Substitutions in a minibinder against a dual specificity phosphatase

The surface this binder covers is built mostly from loops, and it mixes acidic side chains with aromatic and aliphatic ones. It belongs to a dual specificity protein phosphatase family protein from the Terrabacteria group, which the 64-residue binder meets mainly through one helix. Every structure here, like every gain, loss or neutral effect, is computed rather than measured.

Target: MLVQYPIPDSYWVVPGKLLAGEYPGAPTEAGARDKLAALFDAGVTCFFDLTEAGEYNLRPYWPTAQALAQARGHSVEHHRLPIRDLSTPSVESMRFILDQVDSALTNGACVYLHCFGGVGRTGTVVGCYLVRHGMTPEAALAEIATRRQGTPDGSKRSPETEPQRAFVRRWQSGQ

Starting binder: DDKYPDNGPDRMFYLISLPPGSNDPDLITYITSEPVLYGQAKRLRYLFRRVHGNGLDYKILEDQ

Backbone model:
């Protein structure tokens, strides 16, 4: 059975395959381990990390994820695809991010896509993903809001800023 | 509704953390390494409280 919200601020973009949400770390190893265990239990094998290295002095979760995966007898991948907080990527960077997501899913990975809050940068990528795969931009923005309704921050707009929302609105099917 | 304007460029702030109930300046941890606008400090305080909030107080400290 697919868990709808594997960690509180997460939501499925493609059930069982593409999950989006908040930073899966914590200030303590134990807290990070709990979040990561829940993500692994949901099937996540690949992390697409939209944070910049060193962002806000966030404790890196990747060493904890590697240790947990090893203890469970499986592999895990981490790909940093950074977007500055509150900003949009270039068109070329977004195409690359979406190509990487599509490739990972085609290869059988279950991807967790995240930034810090799971709202702004994550919502921008999810919006462009949905548009690439056939939704109109307004339908994609509405779909994100619908899928986030059960999350603690579901009432906040995702993507967060007007430039981010405009970026999604300009994205084209197949792009 | 807040004490300071969100984007007033004359005033800059840090997000800090402290042990619960402490006001001891020697126990401050700076979450932001550079000062930020008040609106950004509030946004980060909210996110840290929600995502990482166990066992710490998160406060906004004005840059002198």

All substitutions are in the binder. Each candidate is made from, and compared with, the incumbent, meaning the best design so far.

Q: In which direction does Y46S/R50P shift affinity?

A: Downward; predicted affinity drops, and the starting design stays. Binder Y46 hydrogen-bonds to target D153, while R50 forms salt bridges with target D9, E22 and D153. The candidate cannot be placed reliably. Serine probably lacks the reach, and proline removes the charge and may distort the helix.

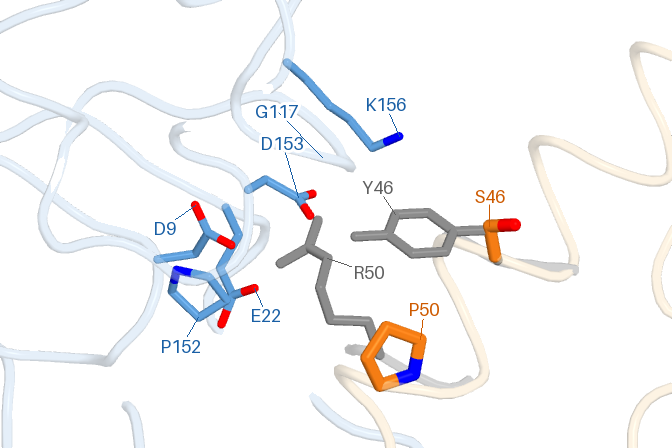
Y46S/R50P overlaid on the earlier pose near target D9, E22 and D153, with old side chains gray, new ones orange and target residues blue. Each close-up shows one of several predicted models, with close polar atoms joined by dashes; some don't hold up in repeat predictions, and the text doesn't count them.

Q: Is F48R/G55E deleterious to binding?

A: No; it is predicted to be highly advantageous and becomes the incumbent. Binder F48 rests against target Y56, L58 and F116; arginine keeps the F116 contact and hydrogen-bonds to the Y56 backbone. In a binder loop, E55 adds a hydrogen bond to target T28 where glycine has no stable partner. Either substitution could supply the gain.

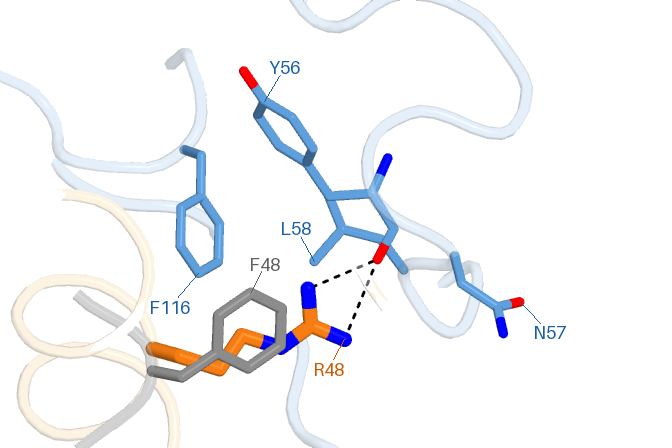
F48R beside target Y56, L58 and F116.

Q: Does Y30Q/V51E reduce affinity?

A: Yes, computed affinity falls sharply, and the incumbent stays. Binder Y30 only grazes target N57, but V51 sits against target E22 and F116. No dependable pose emerges, plausibly because glutamate at 51 would crowd one acid against another.

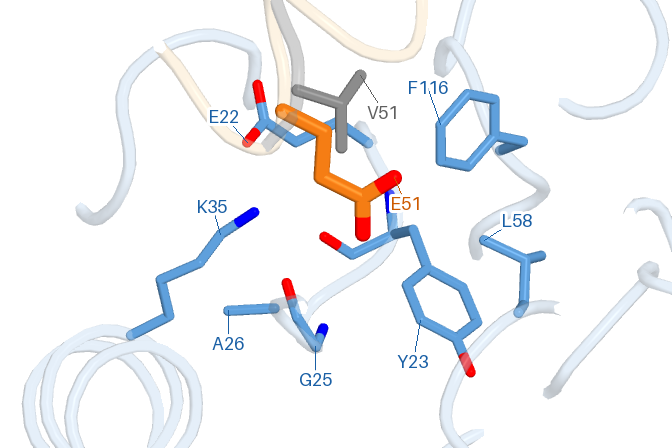
V51E overlaid on the earlier pose near target E22 and F116.

Q: Which way does L44F/R50E move affinity?

A: Far downward, by prediction, so it is dropped. Binder L44 leans on target Y56, where phenylalanine may fit poorly. The candidate's placement is uncertain, but reversing the charge of binder R50 would be expected to repel target D9, E22 and D153.

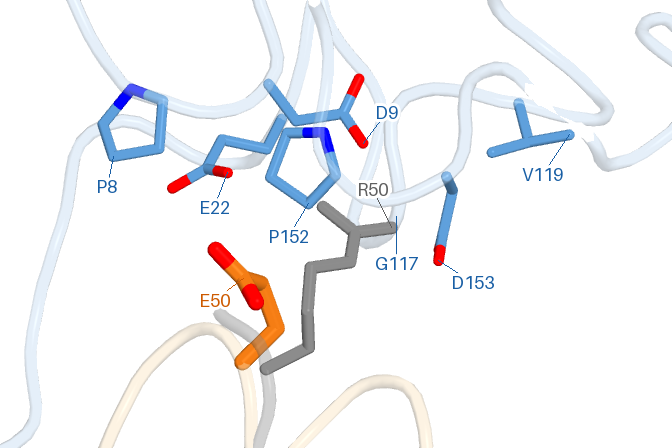
R50E overlaid on the earlier pose near target D9, E22 and D153.

Q: Is R48P/H52S harmful to binding?

A: Yes, the predicted harm is large, and neither is kept. Binder R48 bonds to the backbone of target Y56, and H52 lies against target Y23, A26 and P27. Without a trustworthy pose, the inference is that proline disrupts the helix while serine leaves that patch uncovered.

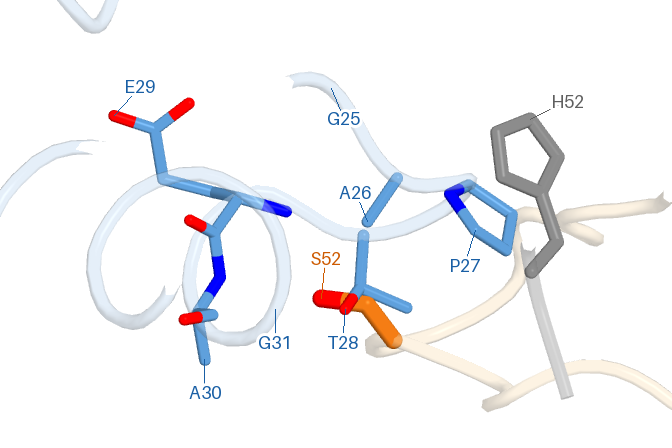
H52S overlaid on the earlier pose near target A26 and P27.

Q: Does Q40E/R48H lower affinity?

A: Yes, modelled affinity decreases greatly, and the incumbent holds. Binder Q40 and R48 both hydrogen-bond to target Y56. The new arrangement is unresolved, though histidine may fall short of that backbone, and glutamate adds negative charge facing an acidic target.

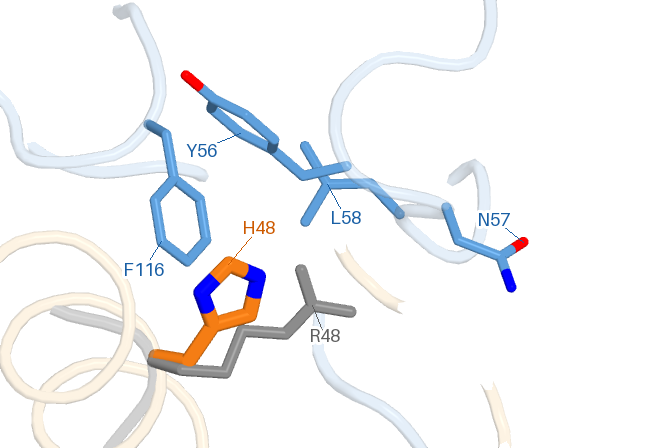
R48H overlaid on the earlier pose near target Y56 and F116.

Q: In which direction does L44I/Y46L shift affinity?

A: Steeply downward in the prediction, so the pair is set aside. Binder L44 touches target Y56, and Y46 lies along target D153 and K156. No convincing pose results. Leucine cannot make tyrosine's hydrogen bond, and isoleucine's branching may suit the helix less well.

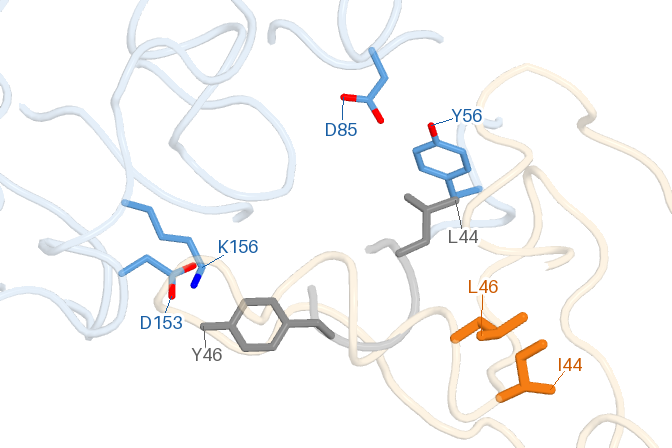
L44I/Y46L overlaid on the earlier pose near target Y56, D153 and K156.

Q: Is Q40M/H52F deleterious?

A: Yes, it is predicted to be severely so, and the incumbent stays. Methionine cannot reproduce binder Q40's hydrogen bond to target Y56, while phenylalanine changes the ring facing target Y23, A26 and P27. The candidate has no reliable placement, and the two effects cannot be separated here.

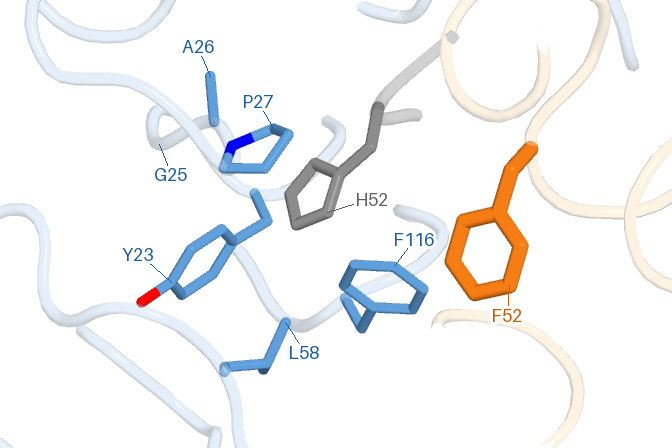
H52F overlaid on the earlier pose near target Y23, A26 and P27.

Q: Does I31Y/R50E reduce affinity?

A: Yes, expected affinity plunges, and neither is retained. Binder I31 rests on target Y56, where tyrosine would add bulk. The pose is again uncertain, but a second large loss involving R50E points toward repulsion by the target's acidic cluster.

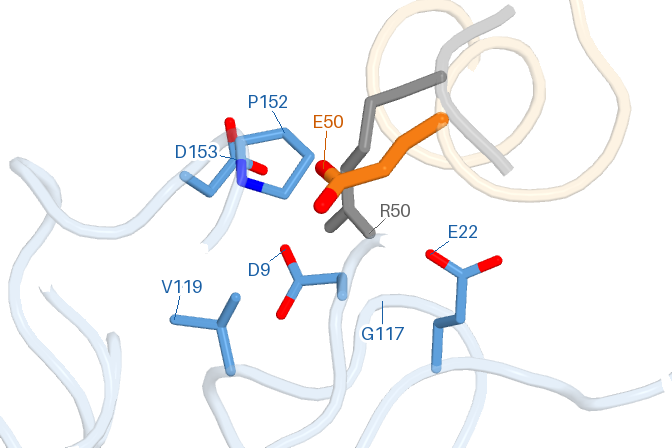
R50E overlaid on the earlier pose beside target D9, E22, G117 and D153.

Q: Which way does R48F/H52F move affinity?

A: Upward; predicted affinity rises, making this the incumbent. The restored binder F48 trades a hydrogen bond for contact with target Y56 and L58, and still meets F116. Binder F52 keeps histidine's partners and adds target G25, L58 and F116, while binder L56 reaches target P27. The two rings plausibly form one hydrophobic surface. The earlier loss with H52F may therefore reflect Q40M or the neighboring R48.

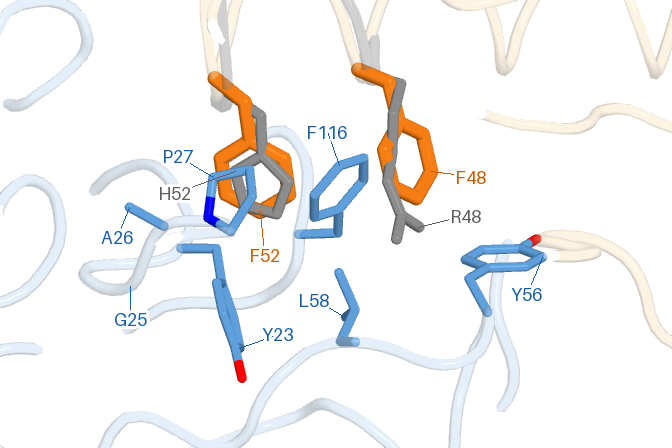
R48F/H52F with target Y23, P27, Y56, L58 and F116.

Q: Is K3E/I28A detrimental to binding?

A: No, it is computed to be about neutral, and the incumbent is unchanged. Neither of these binder loop positions holds a lasting contact with the target, before or after.

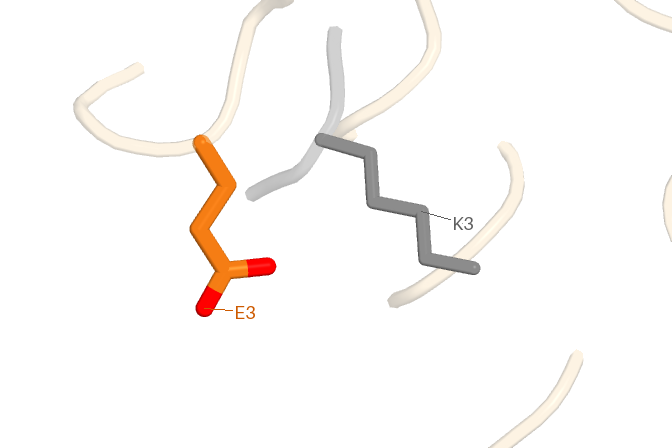
K3E, with the old binder overlaid on the new pose and no target residue near enough to draw.

Q: Does R43K/F48M weaken binding?

A: Yes, predicted affinity decreases, so it is not kept. Binder R43 pairs with target D85 and E160 and touches L86; lysine retains only the E160 salt bridge. Methionine at 48 gives up target L58. Both losses may contribute.

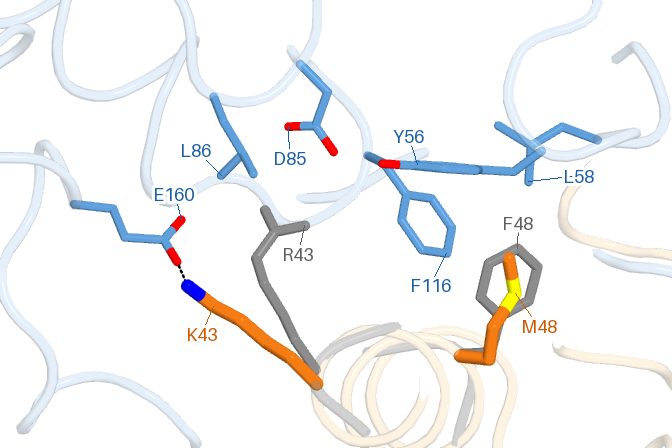
R43K/F48M near target L58, D85, F116 and E160.

Q: In which direction does L44K/Y58F shift affinity?

A: Downward, by a wide computed margin, and the incumbent stands. Binder K44 still lies against target Y56 and even adds a hydrogen bond. Position 58 loses a faint touch on target P27, and binder F52 loses target G25. These small changes do not explain so large a drop, though partly burying a charge could be costly.

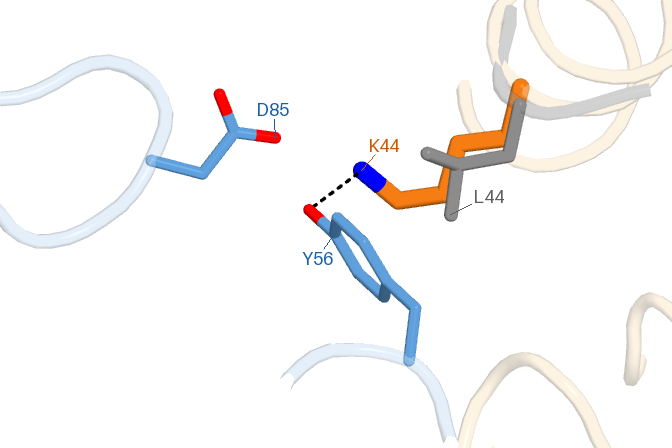
L44K beside target Y56 and D85.

Q: Is R50N/V51L deleterious?

A: Yes, strongly so in the prediction, and it is discarded. Asparagine replaces binder R50's three salt bridges with a hydrogen bond to target D9. Binder L51 still meets target E22 and F116 but loses valine's backbone hydrogen bond to target K35. Binder Y46 and F52 also shed contacts. The missing charge is the likeliest cause, although it is not isolated.

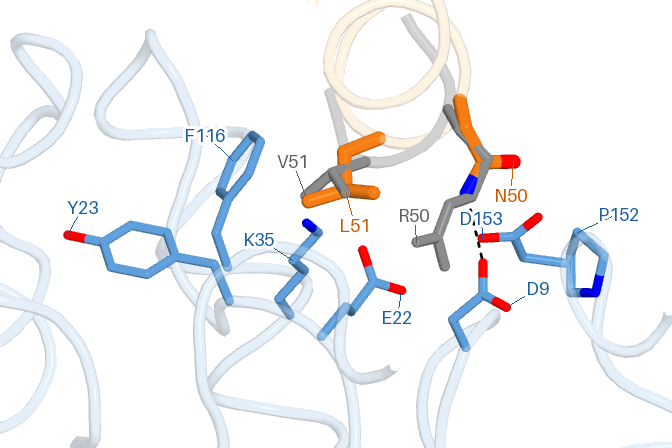
R50N/V51L near target D9, E22, K35 and D153.

Q: Does G8D/Q40R reduce affinity?

A: No, modelled affinity increases, and this becomes the incumbent. Binder Q40 by now has no stable partner, whereas R40 lies against target L86, with no salt bridge seen. Position 8 makes no steady contact either way, so R40 is the more plausible contributor, though it is not tested alone.

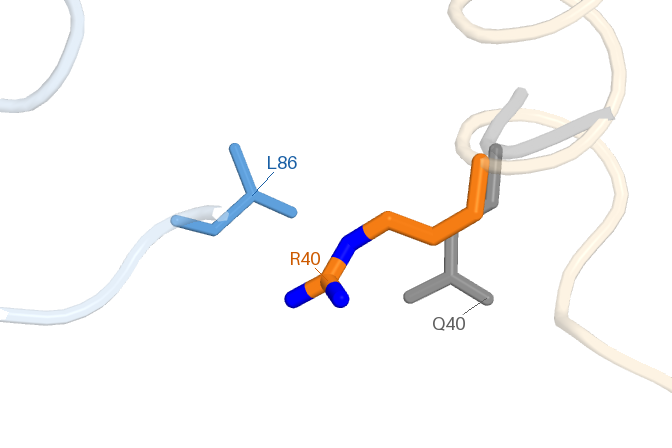
Q40R beside target L86.

Q: Which way does V51R/Y58F move affinity?

A: Sharply downward, as computed, so the incumbent remains. Where binder V51 simply nestles against target E22 and F116, arginine forms salt bridges with target D9, E22 and D153. Those acids already serve binder R50, suggesting competition. Indeed, R50 loses its packing against target D9, binder Y46 its packing against target D153, and binder Y30 its backbone bond to target N57. The light contact at binder position 58 also goes.

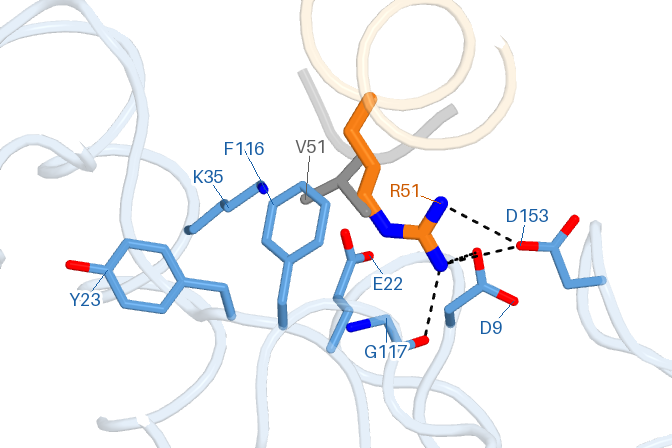
V51R among target D9, E22, F116 and D153.

The best design overall carries G8D/Q40R/H52F/G55E and is predicted to bind far better than the start, with a confidently modelled interface.

Final binder: DDKYPDNDPDRMFYLISLPPGSNDPDLITYITSEPVLYGRAKRLRYLFRRVFGNELDYKILEDQ

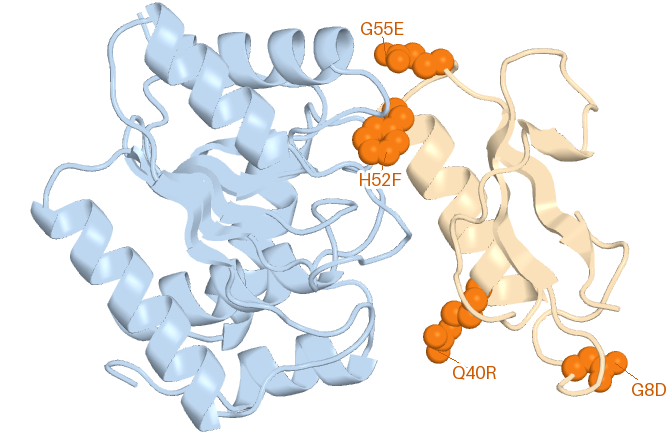
The final complex, target pale blue and binder pale orange, with side chains that differ from the start as orange spheres.

Because substitutions come in pairs, preferences at single positions are inferences. The predictions favor a helix that offers arginine to each of two acidic sites: binder R50 to target D9, E22 and D153, and binder R43 to target D85 and E160. They favor nonpolar side chains at binder L44, L47, F48, V51 and F52, covering the target's Y56, L58, F116 and the loop from Y23 to P27. At the edges, they favor binder Y46 hydrogen-bonding to target D153, E55 to target T28, and a long side chain such as R40 reaching target L86. They disfavor proline in the helix, removing or reversing the charge at 50, shrinking the rings at 46 and 52, and placing charges at 44 or 51, even where new polar contacts form.